The target is general odorant binding protein 2 from Grapholitini.

Target sequence: MALYWMVTVLLVVGGRMVDGTAEVMSLVTAHFGKALEQCREESQLSPEVLDEFHNFWREDFEVVHRELGCAIICMSNKFSLLQDDARMHHDNMHDYILSFPKGDVLSAKMVELIHNCEKQYDDISDDCSRVVKVAACFKVGATQAGIAPEVAMIEAVLEKY

Starting binder sequence: SKKEIEKRKKEAAKKLDYLNAKILKLDKELLKKAFKIAAKGDEEKANKEIKKAYDKHQKKVKKVEAQIAQTYIQFIDLMP

In silico complex, binder last:
């Protein structure tokens, strides 16, 4: 290839996302994760839940385990993000995302994605099993919409916690 | 306090806007340099010089990305 490094420059510069949504998602994920250890202890979940949450955004991580759904419910309740039926509280989720720097670029998109995923799995009566399915659906939807965090960035932020 | 957190939120948002704009400026500078080098016509020499420019650009971008990550960590530590 005659100008391999010119092609590399064009791909890197042209592929850069700078609207801030992936960055805010990293921030939301990390803050949400502050409740993880307390929720693991309170819900008597296995230590593997910690690794599963920390690997959530990795391309090679499959979001399938019921215990992660149980952890997400507990963590969501710490921030008042759920209704009594363990479905997303829309206004509270919107306000939670807006509390972050530049959260306005993410809030409507994230609420819409989670809502659409909840509709797909509404027939699952077990809350933990439903929530892990919703989380997996959200990960796919966020990745397809270009709002999933950069893996290197989220790994750097999560390493501090 | 809630007022102090809101003040810090606005400061963080301004810093993030500045840092992202800095990455975009670095990208534009790399593109200009790469096109100028490519126009010289010696493909093997141009390819080596563009790689060198890209490597310098990546070092600068990684430095800005570290500042972005630091800005996030500082804000998360303020939140309840």

All structures and outcomes here are computed predictions, and none has been tested by experiment.

The first candidate carries D77V, in the binder's second helix, where Asp77 hydrogen-bonds to the target's Tyr161. Predicted affinity for the target: maintained. Val77 trades the hydrogen bond for nonpolar contact with the same tyrosine, and some contacts elsewhere drop out, including the bond from binder Asp77's distant neighbour in the chain, Asn20, to target Glu23. The aspartate's hydrogen bond appears replaceable. The starting sequence remains the working design.

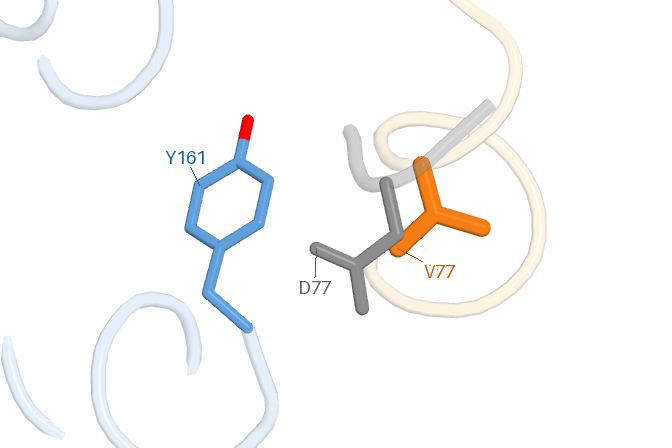
D77V beside target Tyr161, with the old side chain in gray, the new one in orange and the target in blue. In every panel, a dashed line is a polar contact in that particular model; only those that persist from model to model count as bonds in the text.

The next candidate pairs A46Y with I73M, both in the second helix. Binder Ala46 only grazes target Leu3, while Ile73 rests against target Lys160. Relative to the working design, the pair is predicted to disfavor complex formation. Tyr46 makes fuller contact with Leu3, Met73 shifts to target Val157, and binder Asp77 picks up a salt bridge to Lys160. However, binder Asn47 loses its packing against Leu3, and binder Phe35 leaves target Met6. The larger residue at 46 may displace existing contacts, but the two mutations cannot be judged separately. Neither is kept.

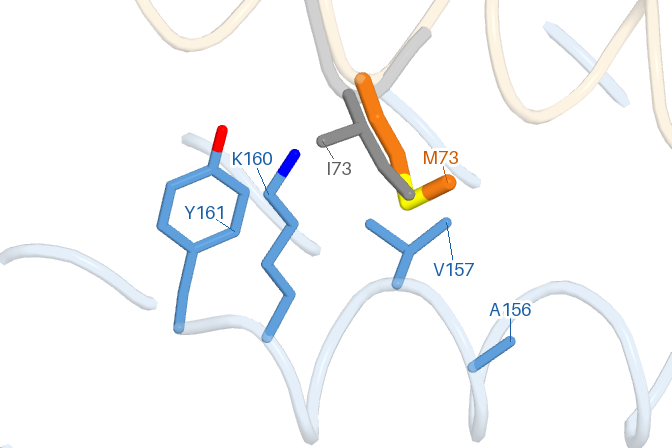
I73M with target Ala156, Val157, Lys160 and Tyr161.

N20P changes a first-helix asparagine that hydrogen-bonds to target Glu23. Under this mutation, modelled affinity holds steady. Pro20 lies against Glu23 without the hydrogen bond, and binder Lys9 lets go of target Leu98, Ser99 and Phe100. Proline usually strains a helix, yet no net cost shows here, which suggests that the lost contacts contribute little. Asn20 stays.

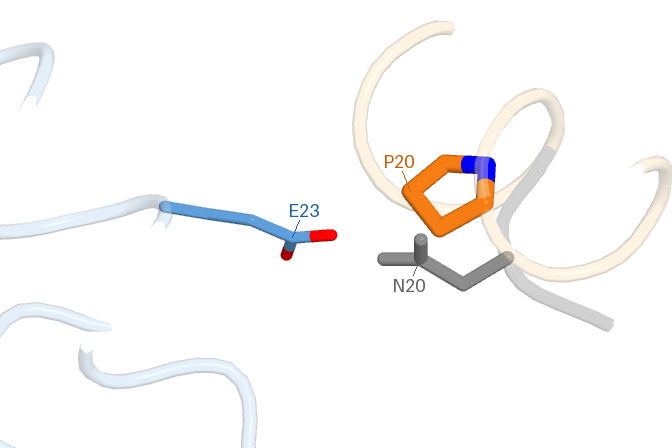
N20P next to target Glu23.

Logged A13E, at a first-helix alanine that sits against the target loop residues Pro101 and Lys102. Computed affinity: maintained. Glu13 keeps both contacts and adds a hydrogen bond to the backbone of Lys102. There seems to be room for a longer side chain, though the new bond may only repay the cost of taking a polar group out of water. The mutation is not carried forward.

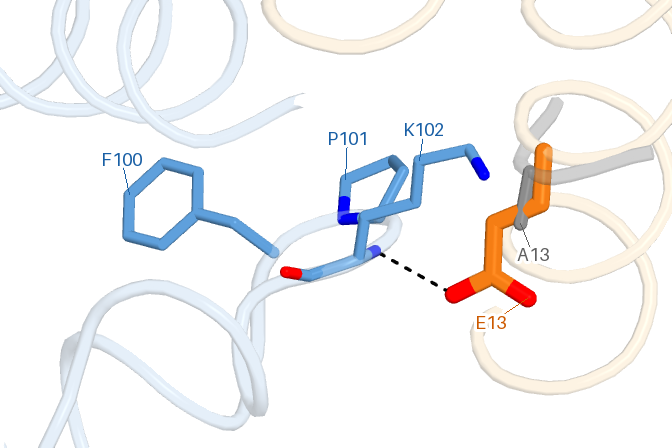
A13E alongside target Phe100, Pro101 and Lys102.

D27M replaces a first-helix aspartate that touches target Val13 and forms a salt bridge with target Arg16. Compared with the working design, it seems to disfavor the modelled complex. Met27 still meets both residues and also reaches target Val18, but it cannot pair with a charge. Arg16 forms a salt bridge with binder Glu65 instead, and binder Asn20 loses its bond to target Glu23. The likely reading is that an acid beside Arg16 is worth more at this position than added nonpolar surface. Asp27 is retained.

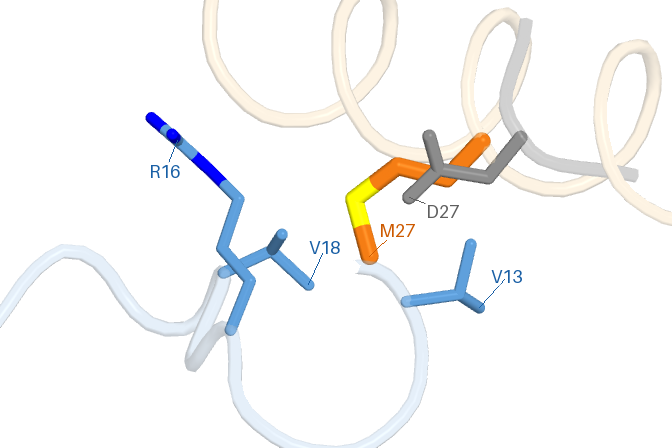
D27M with target Val13, Arg16 and Val18.

D17Q alters another first-helix aspartate, this one salt-bridged to target Lys102. Under D17Q, predicted affinity holds steady. Gln17 has no lasting contact with the target, and binder Lys9 again releases the target loop from Leu98 to Phe100. This salt bridge appears more dispensable than the one to target Arg16, although the contacts alone do not show why. The working design is unchanged.

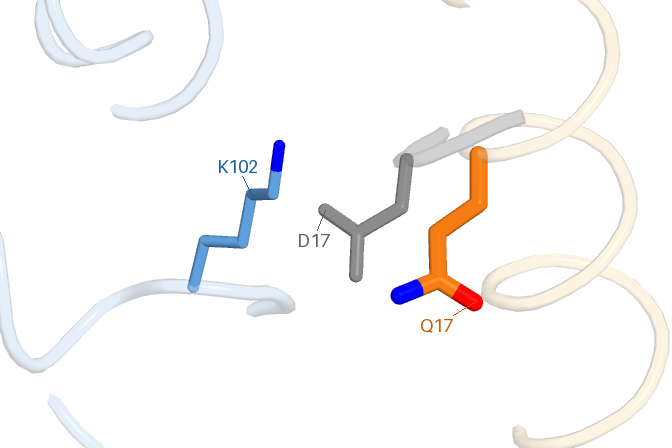
D17Q near target Lys102.

Logged A13S together with L30N, both in the first helix. Binder Ala13 contacts target Pro101 and Lys102, and binder Leu30 leans on target Val9. Expected affinity: worsened. Ser13 and Asn30 only skim those same partners. Both mutations put a polar group in place of a nonpolar, helix-favoring side chain, so weaker packing or a less stable helix could be responsible. Which mutation matters more is unresolved, and both are dropped.

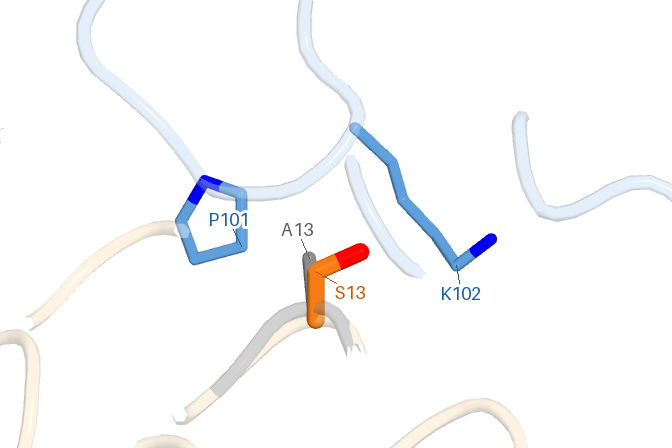
A13S beside target Pro101 and Lys102.

I76E falls near the end of the second helix, where Ile76 nestles among target Leu27, Ala30, His31, Lys34 and Tyr161, and its backbone hydrogen-bonds to Lys34. Relative to the working design, the mutation is predicted to disfavor complex formation. Glu76 gains a salt bridge to Lys34 and a hydrogen bond to Tyr161, but gives up the packing against Ala30, His31 and Lys34. The new polar bonds probably do not compensate for placing a charge in a site suited to a hydrophobic side chain. Ile76 stays.

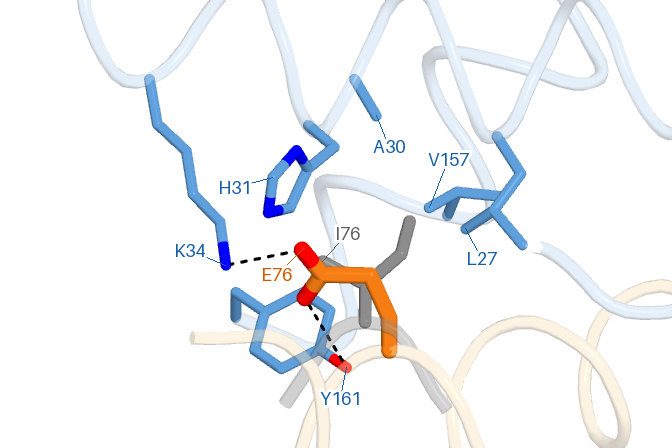
I76E among target Leu27, Ala30, His31, Lys34, Val157 and Tyr161.

Another candidate combines I23Y and F75Y, one in each helix. Binder Ile23 lies along target Arg16, and binder Phe75 against target Pro101. Under the two mutations, computed affinity goes up. Each tyrosine preserves the old contact and adds a hydrogen bond, Tyr23 to Arg16 and Tyr75 to the backbone of target Ser99. Binder Tyr72 also gains a hydrogen bond to target Glu23, while binder Lys9 loses contacts with the target loop. Adding polar bonds without sacrificing packing plausibly explains the gain, though neither mutation can be credited alone. Both enter the working design.

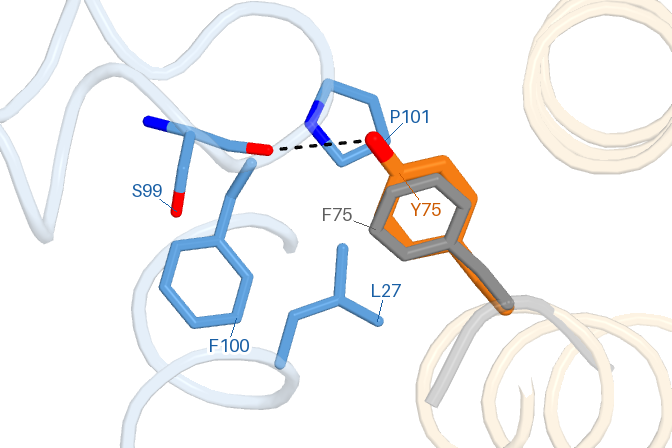
F75Y with target Leu27, Ser99, Phe100 and Pro101.

Logged E65L, at a second-helix glutamate in contact with target Met153. Predicted affinity: sharply worsened. Leu65 still touches Met153. Elsewhere, binder Tyr23 gains a hydrogen bond to target Glu150, but the bonds from binder Tyr72 to target Glu23 and from the backbone of binder Met79 to target Lys34 disappear. The local contacts do not explain so large a drop; the glutamate may help set how the helix sits on the target. Glu65 is retained.

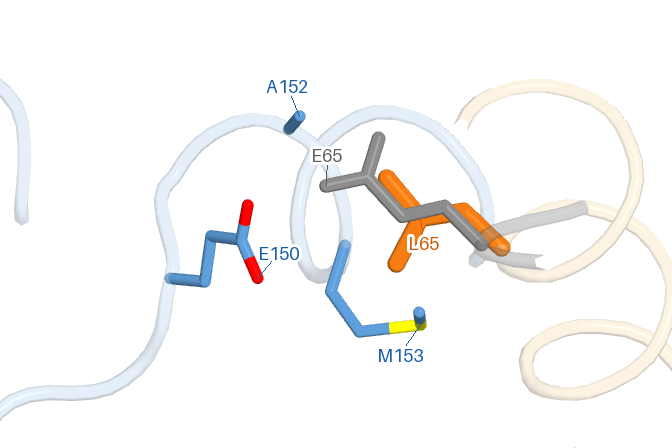
E65L near target Glu150, Ala152 and Met153.

Y54W enlarges a second-helix aromatic residue that covers target Trp5, Thr8, Val9 and Val12. Against the working design, it seems to leave complex formation unaffected in the prediction. Trp54 covers exactly the same residues. Either ring apparently serves this mostly hydrophobic helical face, and the larger one finds no additional partner. The working design keeps Tyr54.

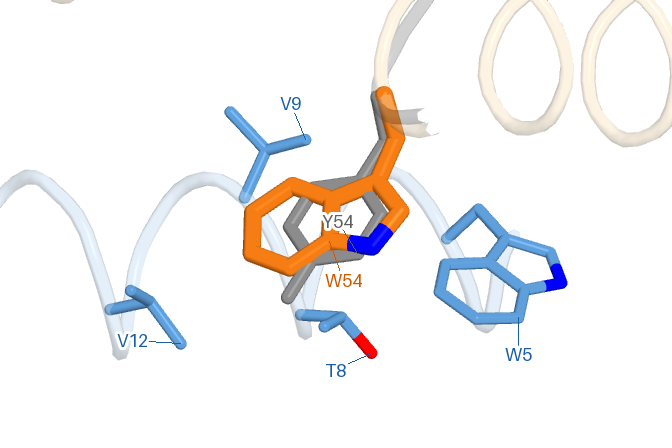
Y54W against target Trp5, Thr8, Val9 and Val12.

A69V changes a second-helix alanine that only just reaches target Met153, Ala156 and Val157. Under A69V, modelled affinity goes up. Val69 now fits snugly against all of them. Binder Tyr72 loses contact with Met153, and binder Glu65 comes close to the like-charged target Glu150. The valine's extra methyl groups probably fill a hydrophobic gap, enough to outweigh those shifts. A69V is carried forward.

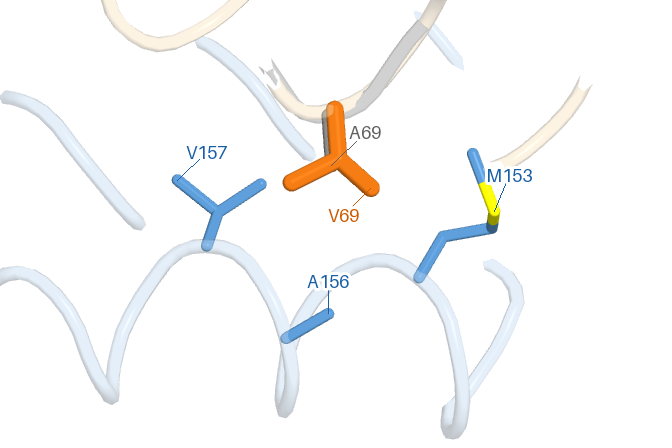
A69V facing target Met153, Ala156 and Val157.

Logged Y72W, about one turn further along the same helix. Binder Tyr72 hydrogen-bonds to target Glu23 and also contacts target Ser26, Leu27 and Val157. Computed affinity: improved. Trp72 preserves these interactions and recovers the contact with target Met153, while the backbone of binder Ile73 gains a hydrogen bond to target Tyr161. The indole likely spans the two target helices more fully while still offering a hydrogen-bond donor. Y72W joins the working design.

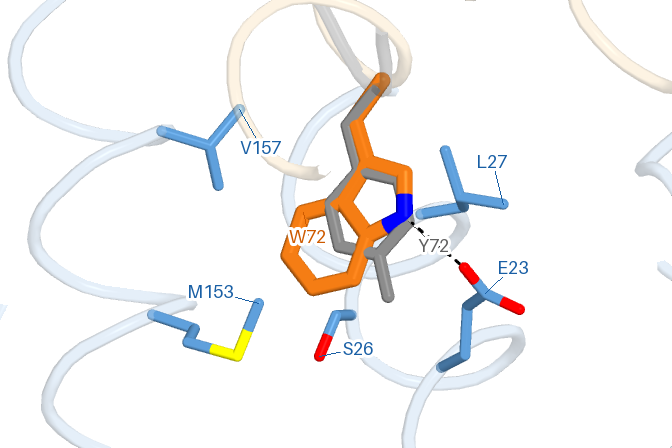
Y72W with target Glu23, Ser26, Leu27, Met153 and Val157.

E65K and I68R together add positive charge to the second helix. Binder Glu65 and Ile68 both touch target Met153, and Glu65 lies near target Glu150. Relative to the working design, the pair is predicted to strongly disfavor complex formation. Lys65 keeps the Met153 contact and forms a salt bridge with Glu150, while Arg68 leaves Met153 for target Glu23. Turning an apparent repulsion into an attraction is therefore not enough. Losing the glutamate, losing the isoleucine's packing, or both could account for the result. Neither mutation is kept.

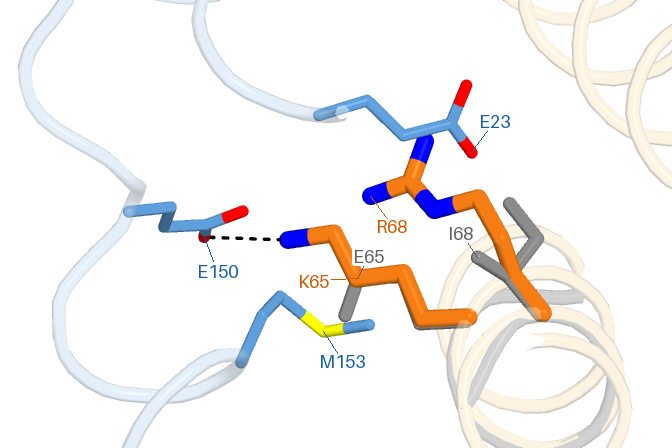
I68R and E65K with target Glu23, Glu150 and Met153.

F35Y adds a hydroxyl to a first-helix ring that rests on target Met6 and Leu10. Under this mutation, expected affinity holds steady. Tyr35 stays on Met6, loses Leu10 and makes no hydrogen bond to the target. The Leu10 contact thus seems minor, and the hydroxyl brings no evident benefit. Phe35 remains.

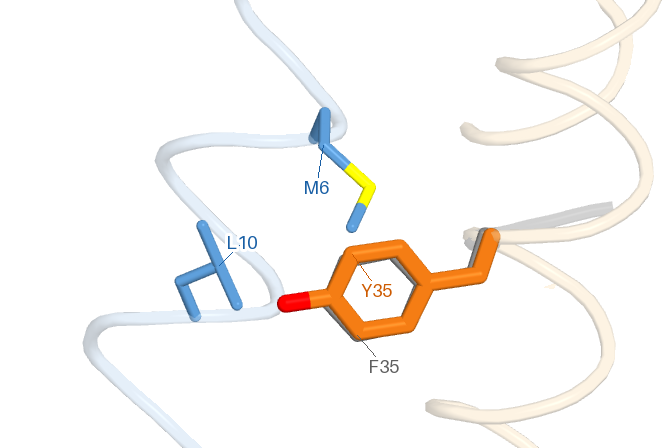
F35Y beside target Met6 and Leu10.

Logged D77E, which lengthens the binder acid that hydrogen-bonds to target Tyr161. Predicted affinity: maintained. Glu77 forms a salt bridge with target Lys160 instead. Binder Ile73 loses its backbone bond to Tyr161 but reaches target Val157, and binder Met79 regains its backbone bond to target Lys34. These exchanges appear to cancel, and with the earlier valine result they suggest a tolerant position. Asp77 stays.

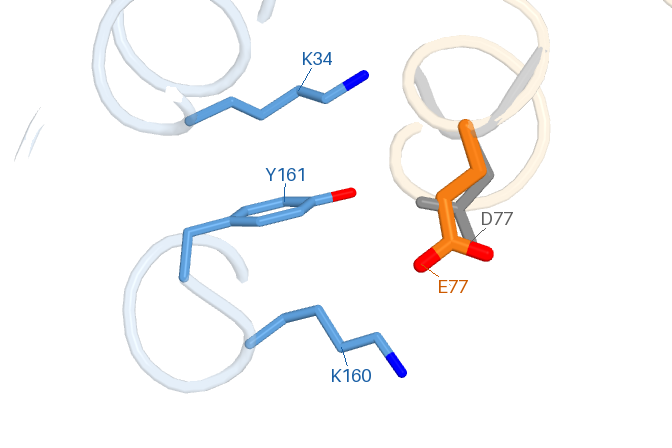
D77E with target Lys34, Lys160 and Tyr161.

E65Y puts an aromatic ring in place of the binder glutamate that touches target Met153 near target Glu150. Compared with the working design, it seems to strongly disfavor the modelled complex. Tyr65 merely brushes target Ala152, Met153 and Ala156, and binder Ile68 and Val69 both lose their hold on Met153. The ring may disturb that hydrophobic cluster. Since the leucine and lysine candidates also fare badly, loss of the glutamate itself is the simpler shared explanation, although its contacts do not reveal why it matters. The mutation is discarded.

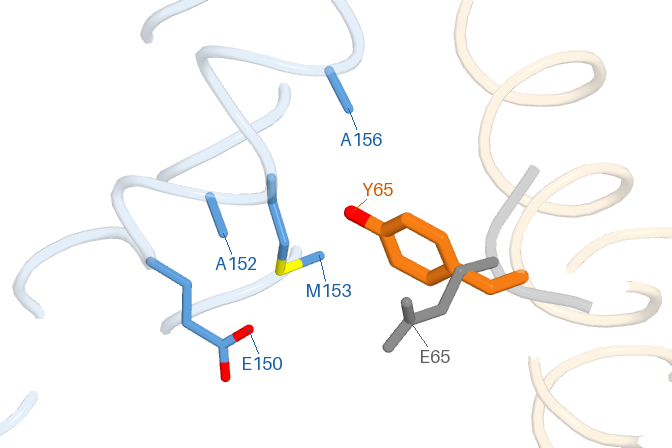
E65Y near target Glu150, Ala152, Met153 and Ala156.

The best design overall carries I23Y, A69V, Y72W and F75Y. It is predicted to bind far better than the starting design, and its interface is modelled with confidence.

Final binder sequence: SKKEIEKRKKEAAKKLDYLNAKYLKLDKELLKKAFKIAAKGDEEKANKEIKKAYDKHQKKVKKVEAQIVQTWIQYIDLMP

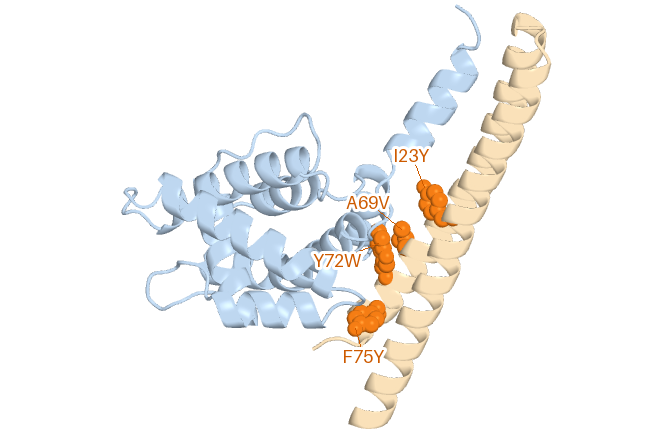
The whole final complex, with the target in pale blue, the binder in pale orange and the side chains that differ from the start as orange spheres.

The predictions favor a binder whose second helix presents closely fitting hydrophobic side chains. These are valine at 69 against target Met153, Ala156 and Val157, tryptophan at 72 reaching from target Glu23 and Leu27 to Met153, and isoleucine at 76 among target Leu27, His31, Lys34 and Tyr161. They also favor tyrosines at binder positions 23 and 75, tested only as a pair, which keep their packing while hydrogen-bonding to target Arg16 and the Ser99 backbone. Near the target's N terminus, either tyrosine or tryptophan serves at binder position 54.

Two binder acids are best preserved: Asp27, which pairs with target Arg16, and especially Glu65, where every candidate with a replacement shows a large predicted loss. Binder positions 17, 20, 35 and 77 tolerate the substitutions tried without gaining from them, as does position 13 with glutamate. The predictions argue against trading hydrophobic packing for a salt bridge, as at binder position 76, and against the combinations A13S with L30N, A46Y with I73M, and E65K with I68R. The favored mutations keep a residue's existing partners and add closer packing or a hydrogen bond.